Interviewer: What are we starting from? The target is an NADPH-dependent FMN reductase-like domain-containing protein from Actinomycetes: MTATPAAAGTVVEVVELVGNPRVGSRTRALADLVVRSLAETVEADGRAAPDGIRLGVPVVIELGDAVGVTFGAEVARASAPVEDPFGVVRRAGLLVVATPTYKATYSGLLKLFLDHLSQGDLAGVAAVPVAIASAPAHRDAVATALRDLLVELGADVPTPTVALLESEVADQEEHVRRWVGTYAATLGASLARASEPVGAQT

The starting design is an 83-residue minibinder: MEKEVKKALEFLKEKGIPYSEEFLKELKKQVKEFKSGKALYPPIIFENEEGQTVFFVFMKDEETGEITLGFEMYTKEELDEFD

Folding the sequences together gives this model.
Amino acid sequence: MTATPAAAGTVVEVVELVGNPRVGSRTRALADLVVRSLAETVEADGRAAPDGIRLGVPVVIELGDAVGVTFGAEVARASAPVEDPFGVVRRAGLLVVATPTYKATYSGLLKLFLDHLSQGDLAGVAAVPVAIASAPAHRDAVATALRDLLVELGADVPTPTVALLESEVADQEEHVRRWVGTYAATLGASLARASEPVGAQT
Amino acid sequence: MEKEVKKALEFLKEKGIPYSEEFLKELKKQVKEFKSGKALYPPIIFENEEGQTVFFVFMKDEETGEITLGFEMYTKEELDEFD
């Protein structure tokens, strides 16, 4: 007699926060790939999440997704607004924060958004920083800066940044596969800690 | 005029960025909707013929109810780098 693995395991709320000022960016695509690859590995590897942790469908916040007014009288771009985006980020179990590099660091839109969070607001959040950069020095700088910001806001950042050069984006599936293979267990442990309720479990 | 609209216009004036009547209408609408709790995010984009783009971000301080307004601006060259 074999019990079906419980679909009643903990579903981790996943949020992708994308700092690219352009919608549908390579930055967004890389964040999506990281989430999908982690979800596949966590579901397949019971040792990474032995208590039946599953990643939920991500809520995606693209900071460049805006209601626009362009040169003509037309209002451009329909938007898909996210209700209470700061609350959504604070309540994430897994927060994937993805940015292009701008002036050797993360984007100004991302900084503007995160500046509305206080020190400690991301307590209980496991965060994965993601970045794309044009040059190795900028990749290393943005990876460090984004990690440091998330830690300052209180997130657990248990893994290195997924940081690709623009030249590496064509091979992003292999890069992400290797990263997931190395770090999924570490991240799974962090997610298991974040999923534990305060006080006794009954 | 709402103080958030005034702040946005002062930013544009400080940066020497002209704005259209349509932009002003949209800015006023978004501020009103945000204050009523209907629209929370996304930001408003303003784009001119020189290719400058301004993002306005409206947040609400949950303790005081005060609307906070942030601004980020990119030139066309900068935006092209964000492919």
């Amino acid at each position: 007699m074999t019990a079906t693995p419980a679909a009643a395991g903990t579903v981790v709320e996943v949020v992708e926060l994308v700092g690219n000022p352009r919608v549908g960016s390579r930055t967004r695509a890389l964040a999506d790939l990281v989430v999908r690859s982690l979800a596949e590995t966590v579901e397949a590897d019971g040792r990474a999440a032995p208590d039946g942790i599953r990643l939920g469908v991500p809520v995606v916040i693209e900071l460049g997704d805006a209601v626009g007014v362009t040169f003509g009288a037309e209002v451009a771009r329909a938007s898909a607004p996210v209700e209470d985006p700061f609350g959504v980020v604070r309540r994430a179990g897994l927060l994937v924060v993805a940015t292009p590099t701008y002036k050797a660091t993360y984007s100004g839109l991302l900084k503007l958004f995160l500046d509305h969070l206080s020190q400690g607001d991301l307590a209980g959040v496991a965060a994965v920083p993601v970045a794309i950069a044009s040059a190795p020095a900028h990749r290393d700088a943005v990876a460090t800066a984004l990690r440091d910001l998330l830690v300052e806001l209180g997130a657990d950042v248990p893994t290195p940044t997924v940081a690709l050069l623009e030249s590496e984006v064509a091979d992003q599936e292999e890069h992400v596969r290797r990263w997931v293979g190395t770090y999924a267990a570490t991240l799974g442990a962090s997610l298991a800690r974040a999923s534990e309720p305060v006080g006794a479990q009954t | 005029m709402e103080k958030e609209v005034k702040k946005a216009l002062e930013f544009l004036k400080e940066k020497g960025i002209p704005y259209s009547e349509e932009f002003l209408k949209e800015l006023k609408k978004q501020v009103k909707e945000f204050k009523s709790g209907k629209a929370l995010y996304p930001p408003i984009i303003f784009e001119n013929e020189e290719g400058q783009t301004v993002f306005f971000v409206f947040m609400k301080d949950e303790e005081t109810g005060e609307i906070t307004l942030g601004f980020e601006m990119y030139t066309k060259e900068e935006l092209d780098e964000f492919d």

Designer: Every structure and outcome here is a computational prediction, and none comes from an assay. The binder's first strand lies along target Val67 to Val69, joined to it by backbone hydrogen bonds. Its second strand covers target Leu109 and Leu112, while its third strand and last helix meet the target loops carrying Pro21, Arg22 and Tyr102. This design is the current lead until a variant scores above it.

Interviewer: The first variant is Y74A+F82M. Binder Tyr74, in the third strand, and Phe82, in the last helix, both rest against target Pro21 and Tyr102, and Phe82 also reaches target Pro100. What happens?

Designer: It scores far below the start, and the binder cannot be placed reliably. Aromatic rings fit well against proline and tyrosine, so removing both probably strips this patch of its cover. The damage cannot be divided between the two mutations.

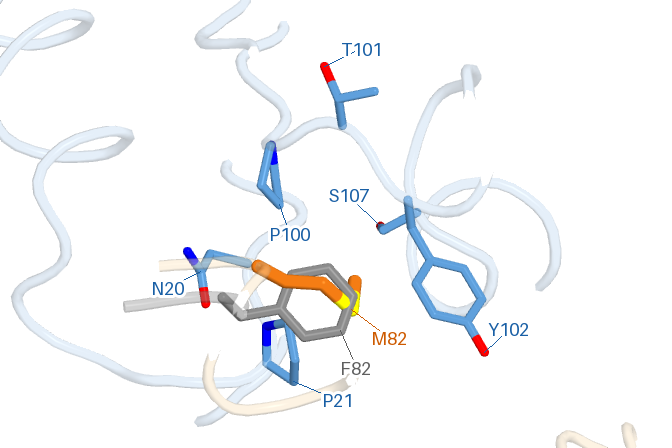
F82M near target Pro21, Pro100 and Tyr102, with the old side chain gray, the new one orange and target residues blue. Each close-up shows one of several predicted models, with close polar atoms joined by dashes; the description keeps to bonds found in a majority of the models.

Interviewer: What about E72D+Y74K? It changes binder Tyr74 together with its strand neighbour Glu72, which touches target Gly108 and Leu109.

Designer: The pair is predicted to impair binding severely, leaving no dependable bound structure. Aspartate has a shorter reach, and lysine puts a flexible, charged chain where a ring lay. Both variants so far remove binder Tyr74, which suggests that it matters, though neither isolates it.

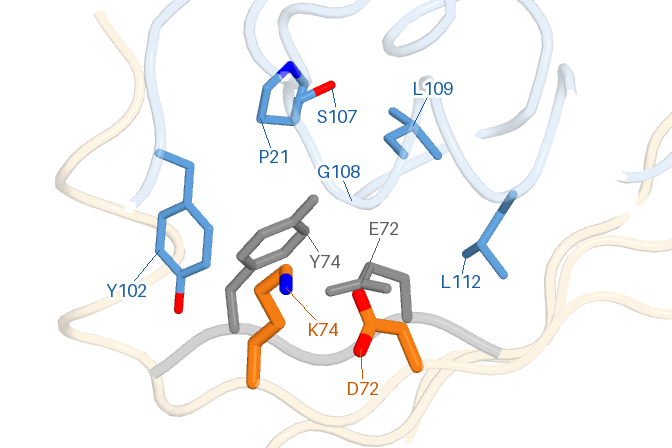
E72D+Y74K near target Pro21, Tyr102, Gly108 and Leu109.

Interviewer: How does A39N+L79M fare? Binder Ala39 sits in a loop without a lasting target contact. Leu79, in the last helix, touches target Pro21 and makes a backbone hydrogen bond to target Arg22.

Designer: The modelled interface improves, and this becomes the current lead. Met79 keeps those contacts and also lies against target Arg22, while Asn39 finds no steady partner and binder Glu26 leaves target Val69. Methionine's longer, flexible chain may suit the nonpolar stem of the arginine, although Asn39 could contribute indirectly.

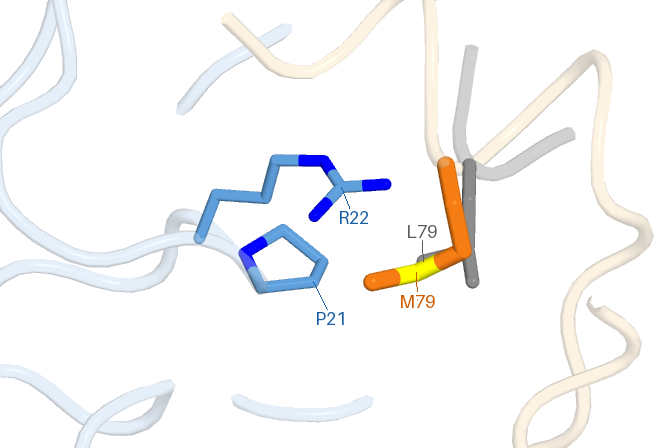
L79M beside target Pro21 and Arg22.

Interviewer: Next is I45P+V57G. Binder Ile45, in the first strand, touches target Ala66 and Gly68 and pairs its backbone with target Val67 and Val69. Binder Val57, in the second strand, meets target Leu112.

Designer: This scores below the current lead. Pro45 retains only the Ala66 contact, Gly57 hardly reaches Leu112, and binder Pro43 also loses its backbone bond to target Val67. Proline lacks the amide hydrogen used in strand pairing, and glycine has no side chain to bury, so either could be responsible.

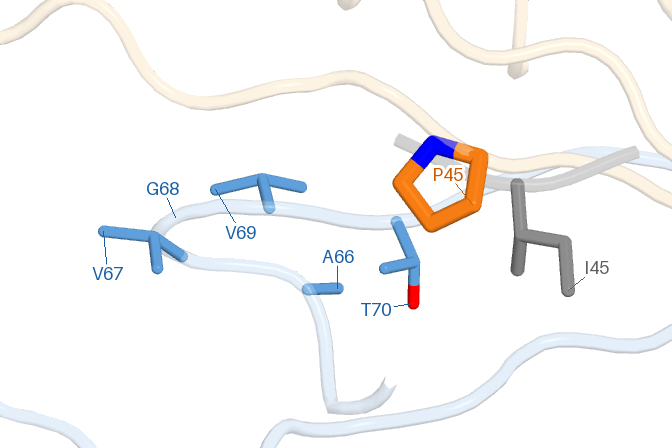
I45P along target Ala66 to Thr70.

Interviewer: And I45V alone, at that same paired position?

Designer: Predicted binding is essentially unchanged, so the current lead keeps isoleucine. Val45 preserves the backbone bonds and the contacts with target Ala66 and Gly68. Isoleucine's extra carbon apparently adds little.

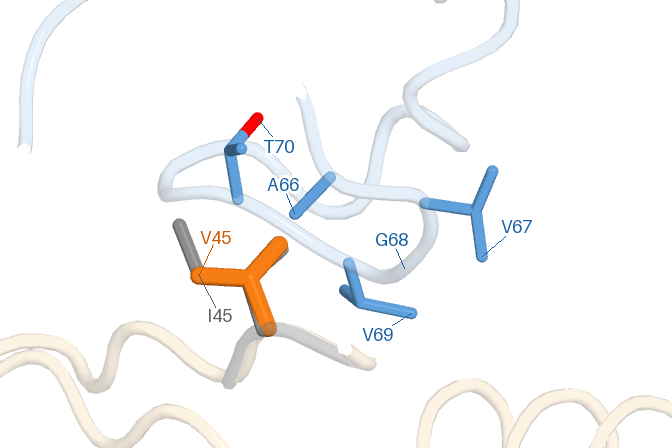
I45V along target Ala66 to Thr70.

Interviewer: F23Y changes a ring in the binder's second helix that leans on target Val69. What follows?

Designer: It scores level with the current lead and is not kept. Tyr23 still meets Val69, and binder Glu62 gains a hydrogen bond to target Ser118. The ring seems to serve equally well with or without a hydroxyl.

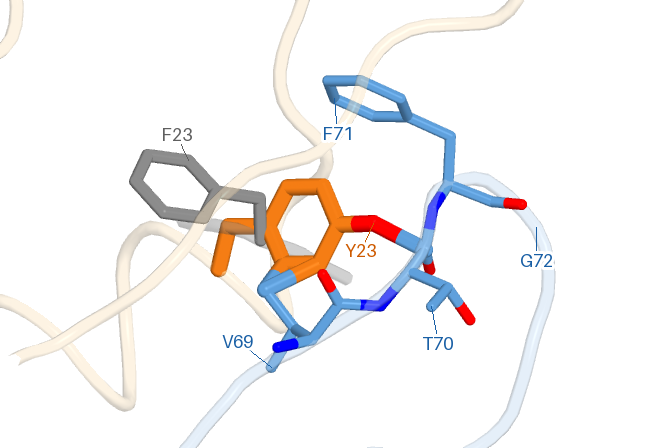
F23Y near target Val69, Thr70 and Phe71.

Interviewer: What does M79Q do, where the binder's methionine lies against target Pro21 and Arg22?

Designer: The modelled interface deteriorates sharply, with no trustworthy placement from which to read contacts. Glutamine is about as long as methionine but ends in a polar amide. Since leucine also serves here, the position probably needs a hydrophobic side chain.

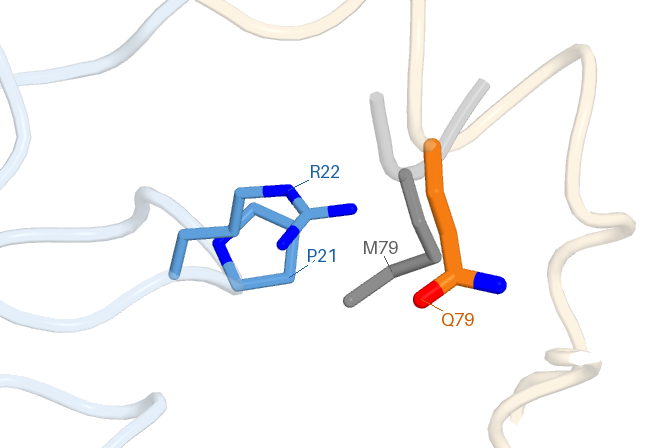
M79Q beside target Pro21 and Arg22.

Interviewer: Then P43V. In the current lead, this first-strand proline touches target Leu63 and shares a backbone hydrogen bond with target Val67.

Designer: It is predicted to improve binding and is carried forward. Val43 keeps the bond and sits against target Ala66. Binder Tyr41 gains a hydrogen bond to the backbone of target Phe113, and binder Leu40 and Glu72 gain contacts with target Asp84 and Leu112, respectively, although binder Pro42 leaves target Val67. Valine favors an extended backbone, which may help the strand settle.

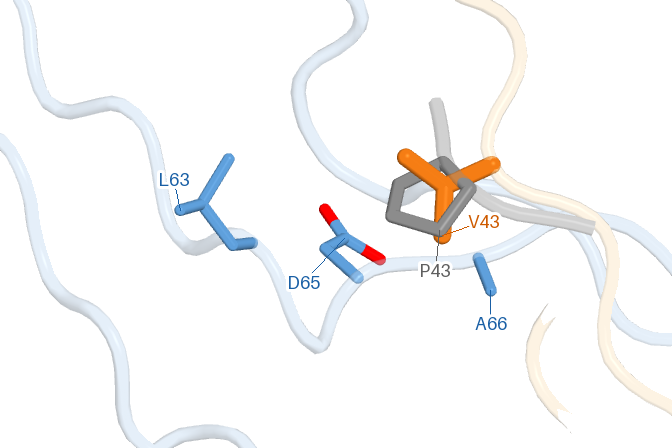
P43V near target Leu63, Asp65 and Ala66.

Interviewer: F71E changes the binder's own Phe71, a third-strand residue that only grazes target Leu112. How does it compare?

Designer: It scores below the current lead. Glu71 grazes the same leucine, but contacts shift elsewhere. Binder Leu40 and Tyr41 lose hydrogen bonds to target Glu83 and Phe113, and binder Phe55 leaves target Ala66, despite a new bond from binder Tyr74 to target Leu109. The ring may support the binder's fold in a way that a charged group cannot.

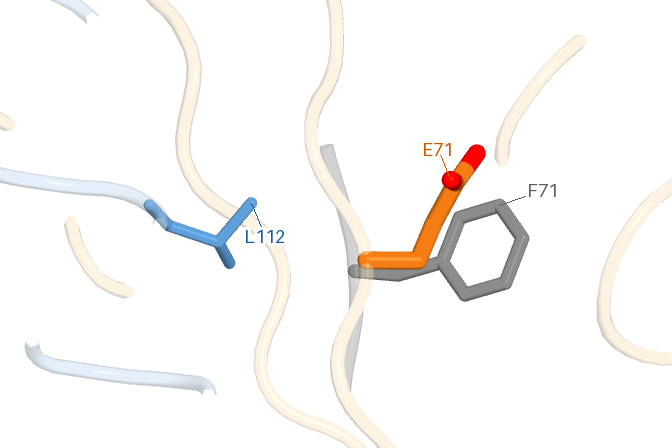
F71E beside target Leu112.

Interviewer: What about I45N, replacing the binder isoleucine that lies over target Ala66 and Gly68?

Designer: The modelled interface holds about steady, and the current lead stands. Asn45 gives up Gly68 but retains the backbone bonds to target Val67 and Val69, with some contacts traded elsewhere. Taken with valine and proline, this suggests that backbone pairing matters more here than side-chain character.

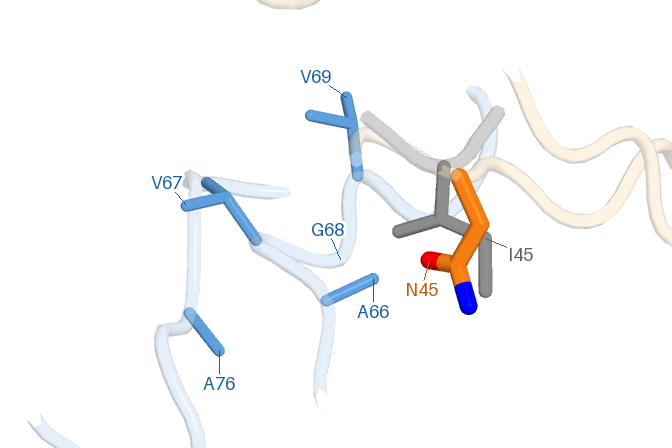
I45N near target Ala66 to Val69 and Ala76.

Interviewer: V43Y+Y74L alters binder Val43, next to target Ala66, and binder Tyr74, against target Pro21 and Tyr102. What is predicted?

Designer: Binding is predicted to be greatly impaired, and the bound arrangement becomes uncertain. Tyrosine may be too bulky at position 43, or leucine may be a poor substitute for the flat ring at 74. Every replacement of Tyr74 has fared badly, but always alongside another mutation.

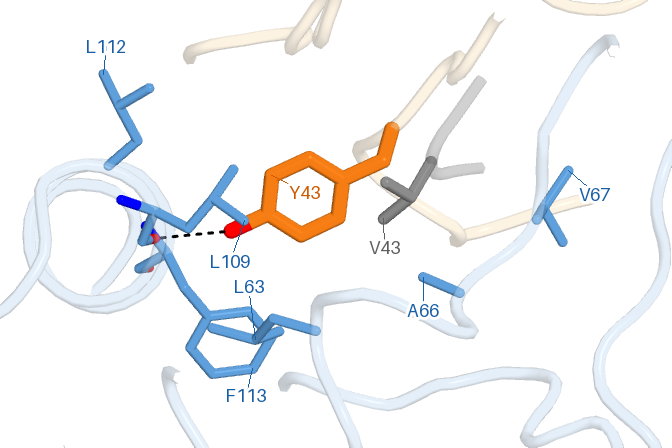
V43Y near target Leu63, Ala66, Leu109 and Phe113.

Interviewer: And F23M+M79A? Binder Phe23 touches target Val69, and binder Met79 touches target Pro21 and Arg22.

Designer: That scores far below the current lead, with no reliable docking geometry. Alanine is probably too short to cover the proline and arginine, which fits a need for a sizeable nonpolar group at 79. Losing the ring at 23 may add to the cost.

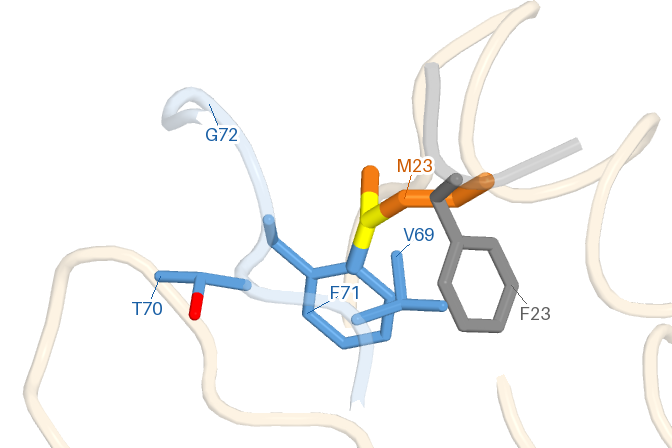
F23M near target Val69, Thr70 and Phe71.

Interviewer: Next comes F11Y+K38P. Binder Phe11, in the first helix, has no persistent target contact, and binder Lys38, in a loop, just brushes target Glu83.

Designer: This scores above the current lead and replaces it. Pro38 rests against Glu83, while Tyr11 stays off the interface. Binder Tyr41 gains target Leu63 but loses its hydrogen bond to target Phe113, and binder Met59 gains target Phe86. Some second-helix contacts disappear, and binder Glu62 approaches the like-charged target Asp84. Proline may steady the loop leading into the first strand, though its effect is not separated from that of Tyr11.

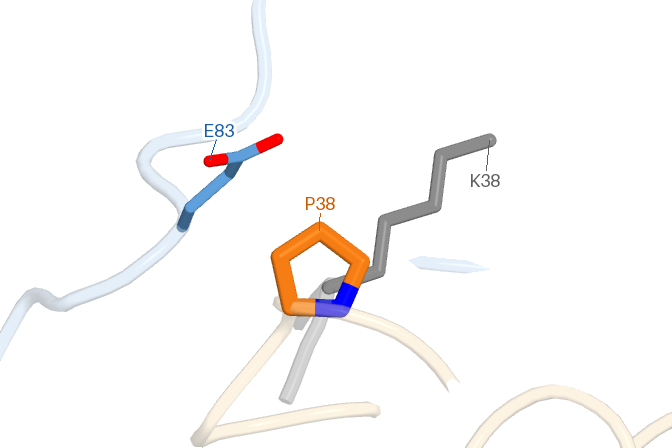
K38P beside target Glu83.

Interviewer: How about E26D? This glutamate in the binder's second helix now only skims target Val69.

Designer: There is no appreciable change in predicted binding, so it is not adopted. Asp26 has no regular partner, and binder Val43 gains a backbone bond to target Gly68. The glutamate's contact appears dispensable.

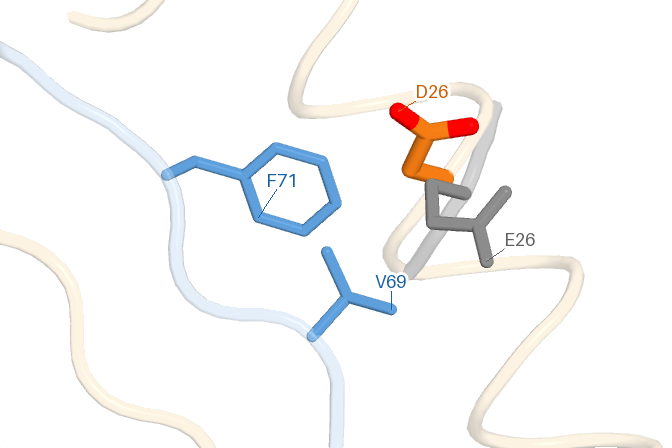
E26D near target Val69 and Phe71.

Interviewer: P42L changes a proline in the binder's first strand that by now makes no consistent target contact. What happens?

Designer: The modelled interface improves, and the mutation joins the current lead. Leu42 itself only brushes target Val67. Further along, binder Glu47 gains a backbone bond to target Val69 and a contact with target Thr70, while binder Met59 meets target Leu112. The benefit may be indirect, with the removal of proline letting the strand pair over a longer stretch.

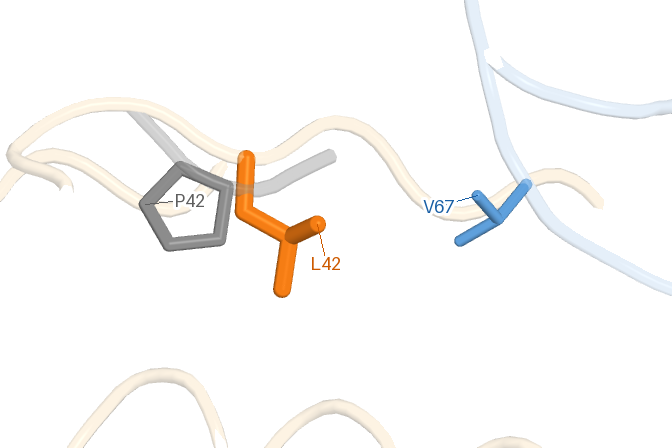
P42L beside target Val67.

Interviewer: And F46L+N48D? In that same binder strand, Phe46 lightly touches target Val69, and Asn48 lightly touches target Phe71.

Designer: It scores about the same, leaving the current lead in place. Leu46 grazes target Phe71, and Asp48 has no stable contact. Binder Glu47 loses its backbone bond to target Val69, while binder Tyr41 gains a hydrogen bond to the backbone of target Leu63. Those changes may offset each other.

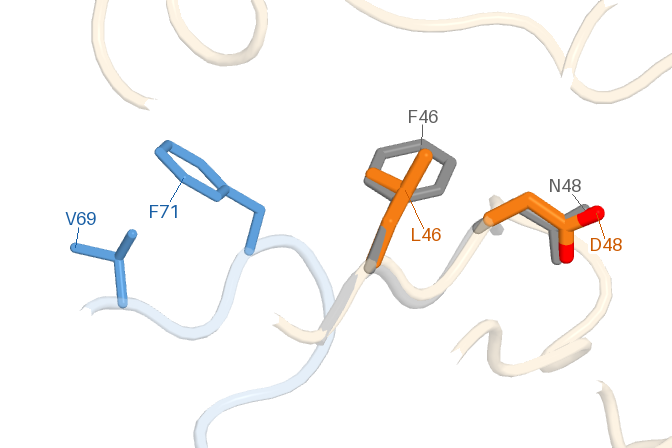
F46L+N48D near target Val69 and Phe71.

Interviewer: Which design is best overall?

Designer: The one carrying F11Y+K38P+A39N+P42L+P43V+L79M. It scores far above the start, and its interface is predicted with confidence: MEKEVKKALEYLKEKGIPYSEEFLKELKKQVKEFKSGPNLYLVIIFENEEGQTVFFVFMKDEETGEITLGFEMYTKEEMDEFD

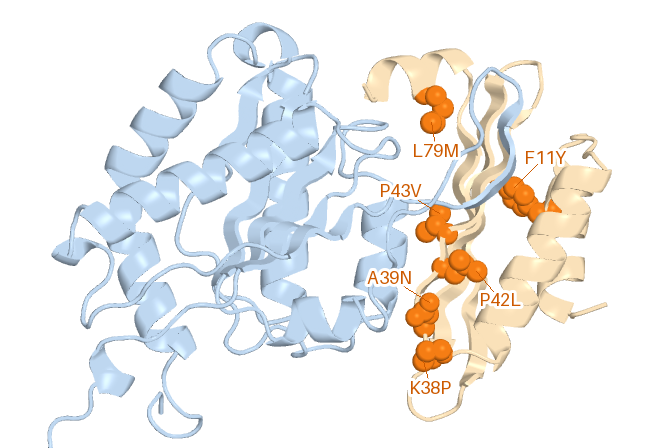
The whole final complex, with the target pale blue, the binder pale orange and side chains that differ from the start as orange spheres.

Interviewer: What does this target want from a binder?

Designer: The predictions favor a regular strand whose backbone, at binder positions 43, 45 and 47, pairs with target Val67 and Val69. Leucine at 42 and valine at 43 are each preferred to proline, while 45 accepts isoleucine, valine or asparagine. Proline is accommodated in the preceding loop, at 38.

Beside that strand, the best model covers target Leu63, Phe86, Leu109 and Leu112 with aromatic and nonpolar side chains: binder Tyr41, Phe55, Val57 and Met59. Their role is inferred mainly from contacts, since none is varied alone. Around target Pro21, Arg22 and Tyr102, the predictions favor aromatic rings at binder positions 74 and 82 and a long hydrophobic residue such as methionine at 79.

They argue against proline in the pairing strand and against replacing the binder's Phe71 with an acid. Above all, they disfavor thinning the cover over target Pro21 or making it polar, since every large drop in predicted binding involves a mutation at that patch.